The starting design is a helical minibinder of 71 residues, modelled against a cyanobacterial protein containing an archaeal/bacterial peptidase C-terminal domain.

Target: MKTLIKSLTLPAAALALALGTGVASAQPVAQTPLSQPVQTSGSINPSRPSSCGVLGDGAVQVLQVNQDFAAVDLAVSGTSGLTLLIQGSNGFSECHTGGGGTINAPGLLNQGTYSFFIGNSSQTPTSYNLTIREN

Starting binder: GPNYSDSEMKREMRRIYSRLFENHPDDARELARLLKEADSLAEAYQFFADFLRESDDPERQEMLREVEALA

This is the structural model for those sequences.
């Protein structure tokens, strides 16, 4: 007896495991189309100077954009002075600064893999809440 | 026109979309829904141009001229 049950592959966008202790240090990865908003929160200790503030140790989120013209709304809130650096496999690079602890960065993303880095304009430990929503 | 590569067209469309979003975010979200239906860059370009053409707003007509220059 064969039951054709499968064909429902839901992306596991709700799985945001940011463990930096004793496990493989993998940041969460999501893919478009997003079935639900991605929410990732945590803190970073600024340690890597850059033109986009002093960044934490690694990306806090990765987004695989599978189709061109993915319209996404990016929002970050947290500690005053936070910055957001977005780097893509296709050469995309953008720095966003909020000043008051809030960044909104809507856009059309083309096919590629995008890494999201949190930093601060100062060397202040920085908390953050990142949301990625697809329109 | 052979003036724009595919990646240059995509970059310019992203820039114009971001400008639309800044001033008219609900309109930009509607355009985004239309762009998801495109099966090619040429179709996405046409949907973008058609969307901008529907309004008499001078800023959107300027954006339309910018989009049409990509072709």
């Amino acid at each position: 007896m064969k039951t054709l049950i499968k064909s429902l592959t839901l992306p596991a966008a709700a799985l945001a495991l940011a463990l930096g202790t004793g496990v493989a240090s993998a940041q969460p990865v999501a893919q478009t189309p997003l079935s639900q908003p991605v929410q990732t929160s945590g803190s970073i200790n600024p340690s890597r100077p850059s033109s986009c503030g002093v960044l934490g140790d690694g990306a806090v989120q990765v987004l695989q954009v599978n189709q061109d013209f993915a319209a996404v709304d990016l929002a970050v809130s947290g500690t005053s002075g936070l910055t957001l650096l977005i780097q893509g496999s296709n050469g995309f690079s953008e720095c966003h600064t909020g000043g008051g602890g809030t960044i909104n960065a809507p856009g059309l993303l083309n096919q590629g893999t995008y890494s999201f880095f949190i930093g601060n304009s100062s060397q202040t430990p920085t908390s953050y809440n990142l949301t990625i929503r697809e329109n | 026109g052979p003036n724009y590569s595919d990646s240059e067209m995509k970059r310019e469309m992203r820039r114009i979309y971001s400008r639309l979003f800044e001033n008219h975010p609900d309109d930009a979200r509607e355009l985004a829904r239309l762009l998801k239906e495109a099966d090619s860059l040429a179709e996405a370009y046409q949907f973008f141009a058609d969307f901008l053409r529907e309004s008499d707003d001078p800023e959107r007509q300027e954006m339309l001229r910018e989009v049409e220059a990509l072709a």

The binder's first helix lays K10, M13, R14, Y17 and F21 across target loops around F69 and L108. Its second helix contributes R29, L35 and K36, and its third sets L41 and A44 against target F69. Binder K10, R14 and R29 form salt bridges with target D68, E94 and D73, respectively.

All structures and binding effects here are computed estimates that experiments would have to confirm. Each design edits the template, meaning the best binder so far, and is compared with it.

## Design 1

Q: If you try R14L and A44V, what outcome do you anticipate?

A: A predicted decline, with no reliable placement on the target. Leucine cannot reproduce R14's salt bridge to target E94 or its hydrogen bond to the L108 backbone. Valine also adds bulk beside target F69, so either edit could be responsible.

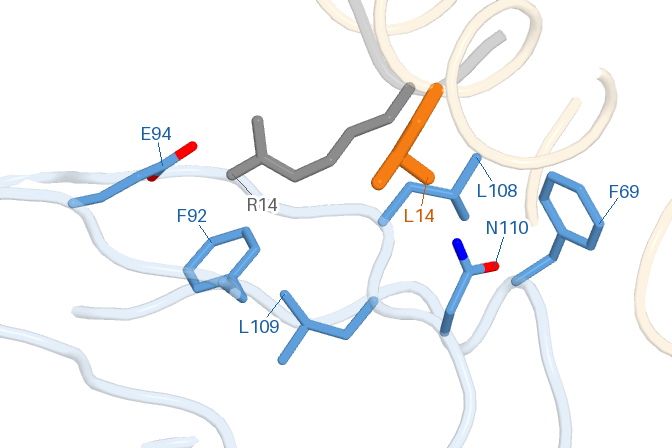
R14L near target F92, E94 and L108, with the old side chain gray, the new one orange and target residues blue. Each close-up shows one of several predicted models, with close polar atoms joined by dashes; the text counts only contacts that most of the models share.

## Design 2

Q: Do K10Y and M13Q reduce binding?

A: Yes, predicted binding falls, and the docking is uncertain. Tyrosine lacks the charge that pairs K10 with target D68, while glutamine puts a polar group where methionine meets target F69. Both plausibly cost something.

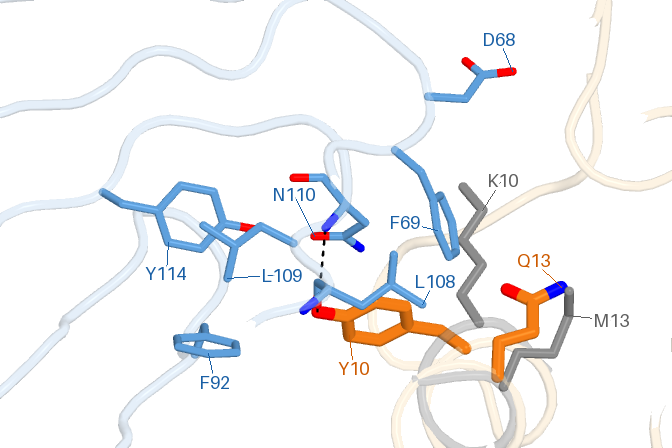
K10Y and M13Q beside target D68, F69 and N110.

## Design 3

Q: Do Y17M and L35E gain affinity?

A: No, predicted affinity drops, and no dependable pose emerges. Both original residues lean against target L108. Trading a ring for a flexible chain and a leucine for a charge probably leaves that hydrophobic side chain poorly covered.

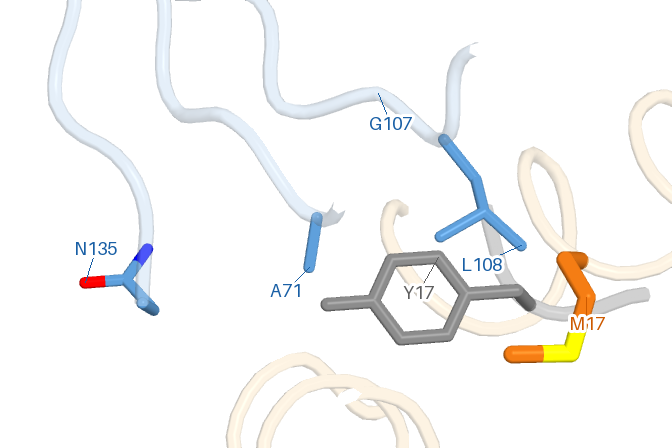
Y17M near target G107 and L108.

## Design 4

Q: What do you predict R14Y and Y17H do to target engagement?

A: Probably much weaker engagement, with the binder's position unresolved. Tyrosine gives up the charge facing target E94, and histidine offers target G107 and L108 a smaller, more polar ring.

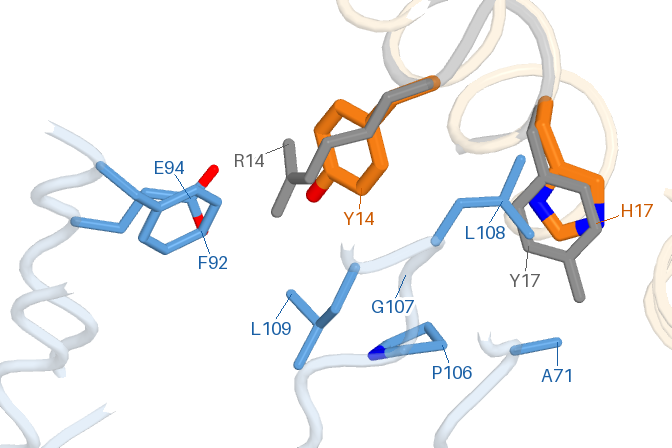
R14Y and Y17H overlaid on the template's pose, near target E94, G107 and L108.

## Design 5

Q: Do Y17S and A32L hurt or help?

A: They hurt the prediction badly, leaving no trustworthy pose. Serine is probably too short to replace tyrosine against target G107 and L108. Leucine enlarges a residue that only grazes target A71 and N135, with an effect we cannot separate.

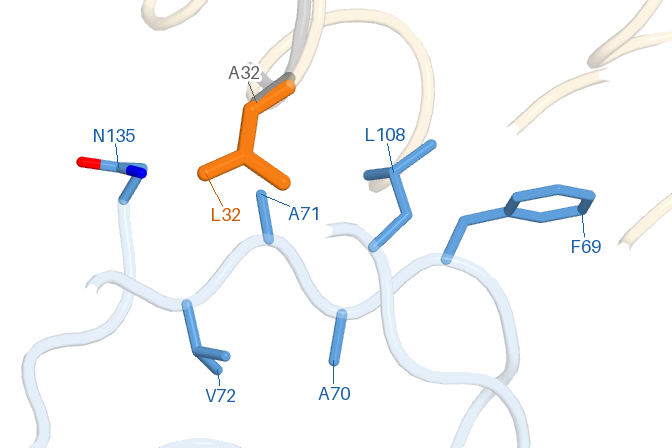
A32L overlaid on the template's pose, near target A71 and N135.

## Design 6

Q: Is it true that Y17N and A44K leave binding unaffected?

A: No, modelled binding drops. N17 still reaches target L108 but loses G107, which binder F21 picks up, and K44 still meets target F69. Binder K10 and F21 lose target N110 and D73, respectively. A smaller residue at 17 and a charge beside F69 may both fit less well.

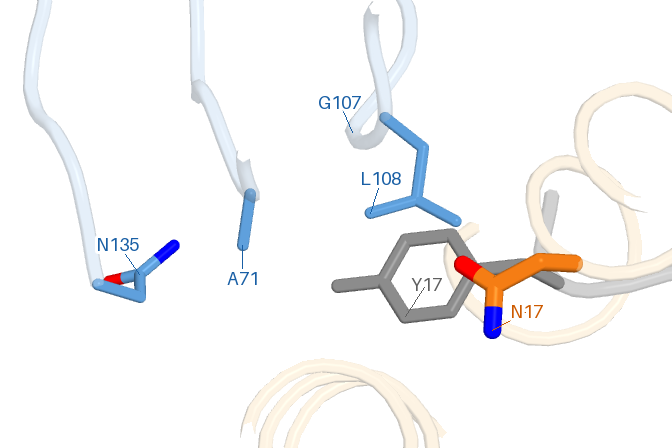
Y17N beside target G107 and L108.

## Design 7

Q: What would you expect from K10E and F21Y?

A: A decline in predicted binding. Y21 adds a hydrogen bond to target D73, but E10 loses target D68 and F69, keeping only N110. Replacing a salt bridge with like charges probably outweighs the new bond.

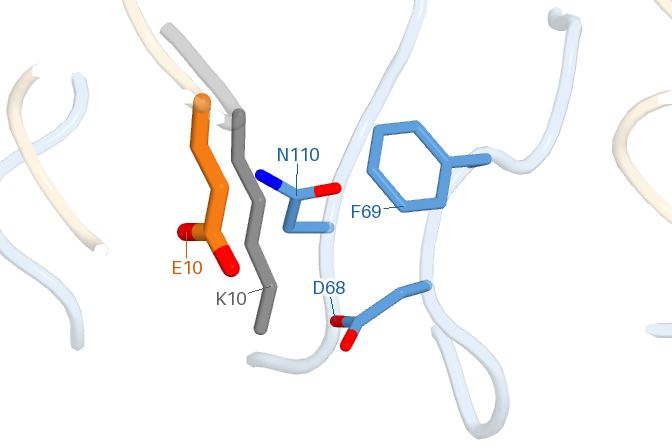
K10E near target D68, F69 and N110.

## Design 8

Q: Do R14V and R29V reduce binding?

A: Yes, computed binding falls, and the pose shifts. V14 touches target F69, F92, L108 and N110, while V29 has no lasting contact. The salt bridges to target E94 and D73 are gone. Neither the new packing nor a hydrogen bond from binder R11 to the target's N90 backbone appears to compensate.

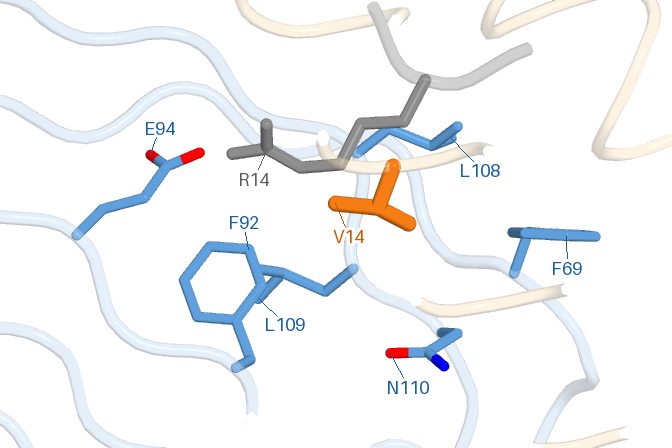
R14V among target F69, F92, E94 and L108.

## Design 9

Q: Are Y17F and K36M gain-of-affinity edits?

A: No, predicted affinity is lower, and the placement is doubtful. Phenylalanine keeps the ring that meets target G107 and L108 but drops its hydroxyl. Methionine removes the charge near target E134 and cannot repeat lysine's hydrogen bond to the N135 backbone. The contacts do not settle which matters.

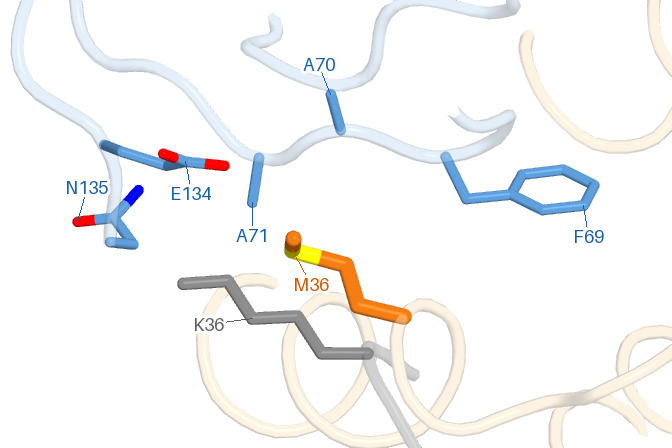
K36M near target E134 and N135.

## Design 10

Q: How do you expect S18V and Y45R to affect engagement?

A: Probably much stronger engagement, and this becomes the template. Serine only brushes target P106, whereas valine nestles against it, a natural match for proline's nonpolar ring. Binder Y17 moves from target G107 to P106, F21 trades D73 for N104, and R14 gains a hydrogen bond to the P106 backbone while losing its packing against L108. Position 45 makes no persistent contact before or after, so valine offers the more visible explanation, though neither edit is tested alone.

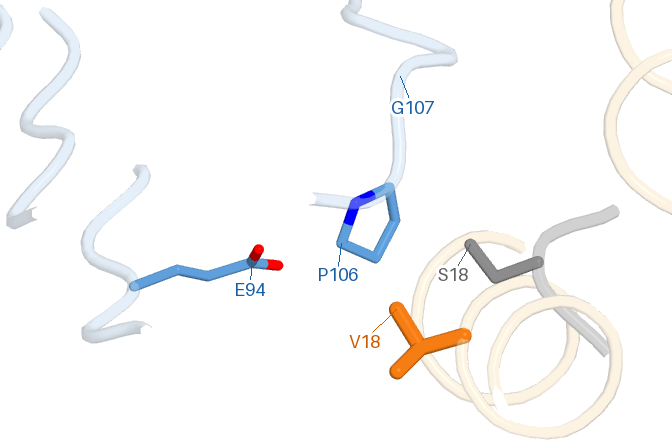
S18V beside target P106 and G107.

## Design 11

Q: Do A32L and K36E hurt or help?

A: Neither: predicted binding is about level, and the template stays. L32 extends from target A71 to G107 and L108. E36 meets target F69 and hydrogen-bonds to the A71 backbone, but sits near the like charge of E134. Meanwhile, binder R14 and Y17 lose their links to target P106, and L35 loses L108. Gains and losses seem to cancel.

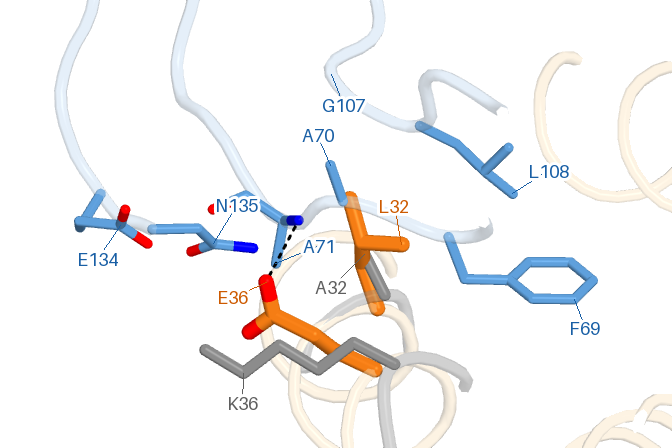
A32L and K36E near target A71, L108 and E134.

## Design 12

Q: Would R14W and F21W leave binding unaffected?

A: No, predicted binding drops sharply, without a credible pose. Tryptophan cannot match R14's combination of a salt bridge to target E94 and hydrogen bonds along the P106–L108 backbone. At 21, the larger ring may crowd target N104, A105 and P106.

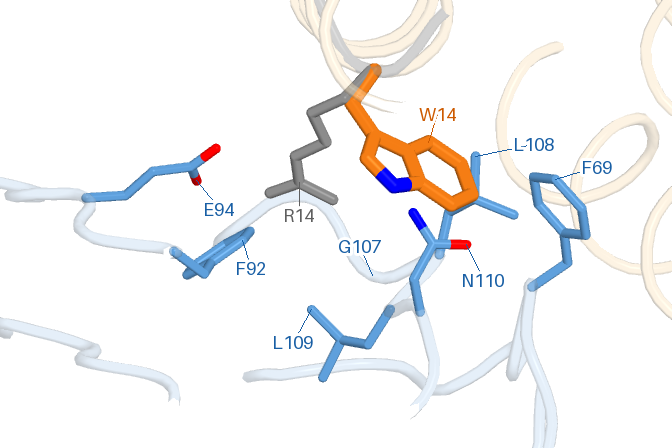
R14W overlaid on the template's pose, near target F92, E94 and L108.

## Design 13

Q: If you try K10A and L35M, what do you anticipate?

A: A large predicted decline, with no settled docking. Alanine removes the salt bridge to target D68 and shortens the reach toward N110. Methionine keeps a hydrophobic residue by target F69 and L108, making the lost lysine the likelier cause.

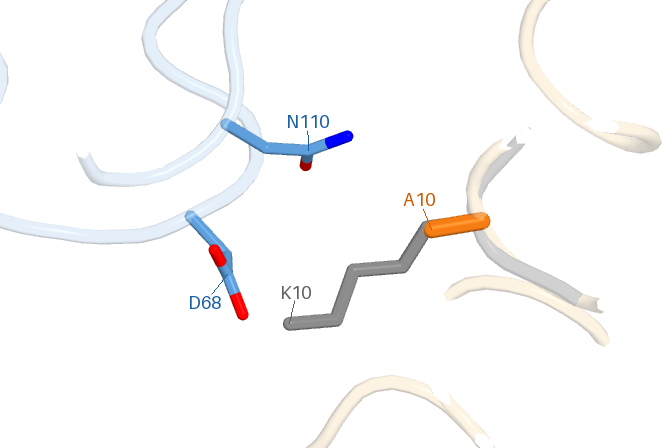
K10A overlaid on the template's pose, near target D68 and N110.

## Design 14

Q: Do Y17E and R29F reduce binding?

A: Yes, greatly in the prediction, and the pose is uncertain. Glutamate brings a charge to the nonpolar target pair P106 and L108, while phenylalanine cannot form R29's salt bridge with target D73. Both look mismatched.

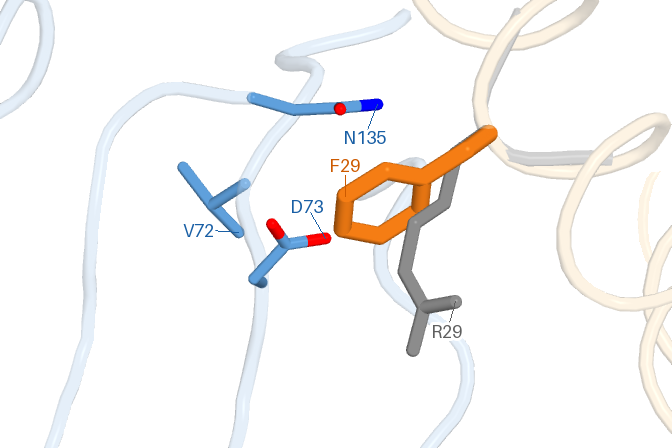
R29F overlaid on the template's pose, near target D73 and N135.

## Design 15

Q: Do L35M and K36G gain affinity?

A: Yes, predicted affinity improves, and both edits join the template. M35 keeps leucine's contacts with target F69 and L108. K36 only skims the target in the previous template, and G36 merely grazes F69. The contacts do not explain the gain, but methionine's acceptance here strengthens the suspicion about K10A in design 13.

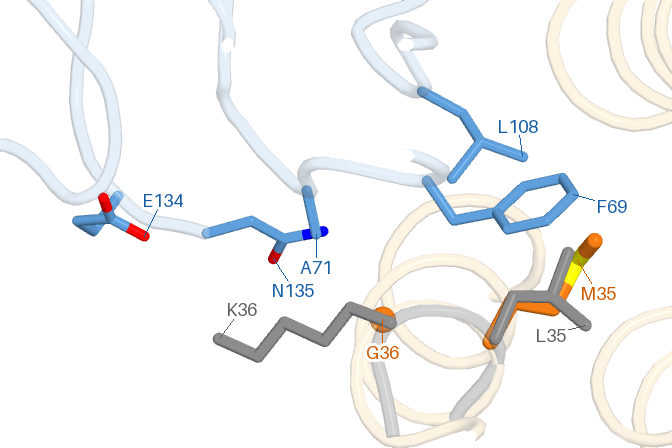
L35M and K36G near target F69, L108 and E134.

## Design 16

Q: What do you predict for engagement with R14Y and Y17V?

A: Probably far weaker engagement, with no convincing placement. Tyrosine again forfeits arginine's pairing with target E94. Valine is nonpolar, but may be too short to span target P106 and L108 as Y17 does.

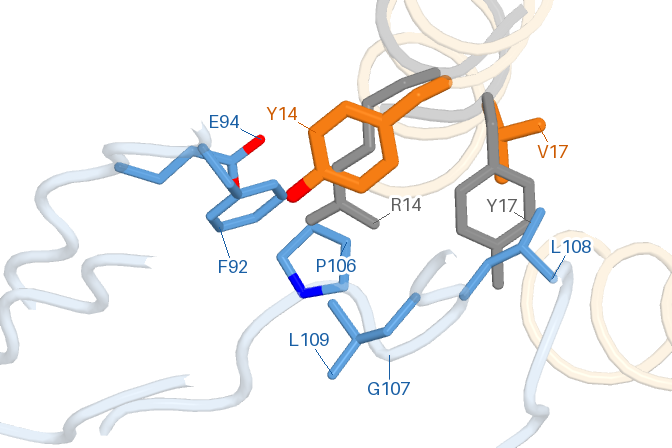
R14Y and Y17V overlaid on the template's pose, near target E94, P106 and L108.

## Design 17

Q: Do M13A and R29Y hurt or help?

A: They are predicted to hurt considerably, and the docking is unreliable. Alanine likely withdraws methionine's cover from target F69. Tyrosine can donate a hydrogen bond, but offers target D73 no positive charge.

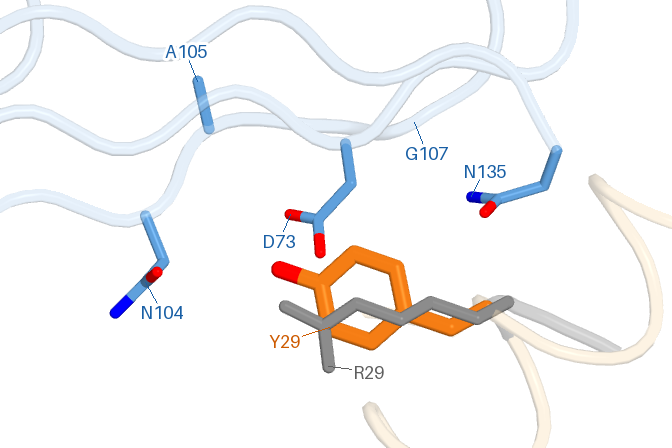
R29Y near target D73 and N135.

## Design 18

Q: Is it true that K10E and R29K leave binding unaffected?

A: No, computed binding falls steeply, with no secure pose. E10 again sets an acid against target D68. Lysine preserves the charge facing target D73, though perhaps not arginine's reach and geometry. The charge reversal could account for the loss, so lysine's own effect remains open.

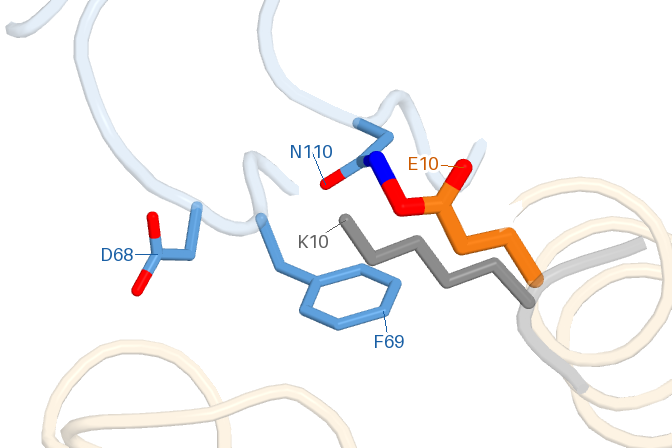
K10E beside target D68 and N110.

## What the target wants

The best design overall is design 15, carrying S18V, L35M, K36G and Y45R. Its modelled interface is confident, and its predicted binding is far better than the start's.

Final binder: GPNYSDSEMKREMRRIYVRLFENHPDDARELARLMGEADSLAEARQFFADFLRESDDPERQEMLREVEALA

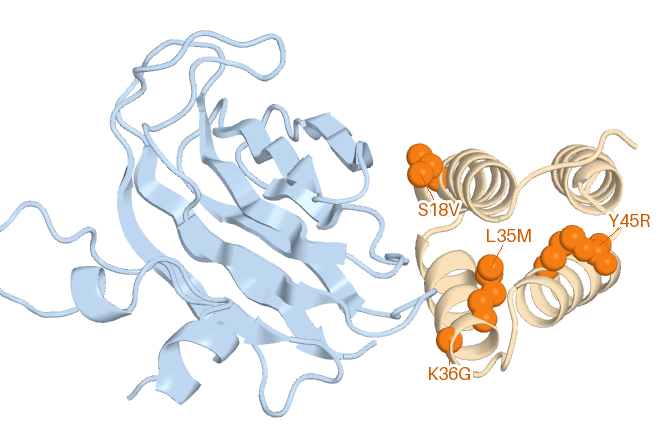
The final complex, with the target pale blue, the binder pale orange and side chains that differ from the start as orange spheres.

The predictions favor positive binder residues opposite the target's acids: K10 for D68, R14 for E94 and R29 for D73. R14 also hydrogen-bonds to the target backbone at P106 and L108, while binder R29 and R33 engage target N135.

Between these charges, they favor nonpolar cover. Binder Y17, V18 and F21 gather around target P106. Binder M13, M35, L41 and A44 meet target F69, and Y17, A32 and M35 meet target L108. Tyrosine is the safest choice at 17, since every design replacing it fares worse, even with phenylalanine. Position 36 appears not to need a side chain once V18 and R45 are present.

The predictions argue against removing or reversing the salt-bridging charges, putting charged or polar residues at 13, 17 or 35, shrinking 13 or 17, and enlarging 21 or 44. Because every design changes a pair of residues, these preferences are inferences, firmest where different pairings agree.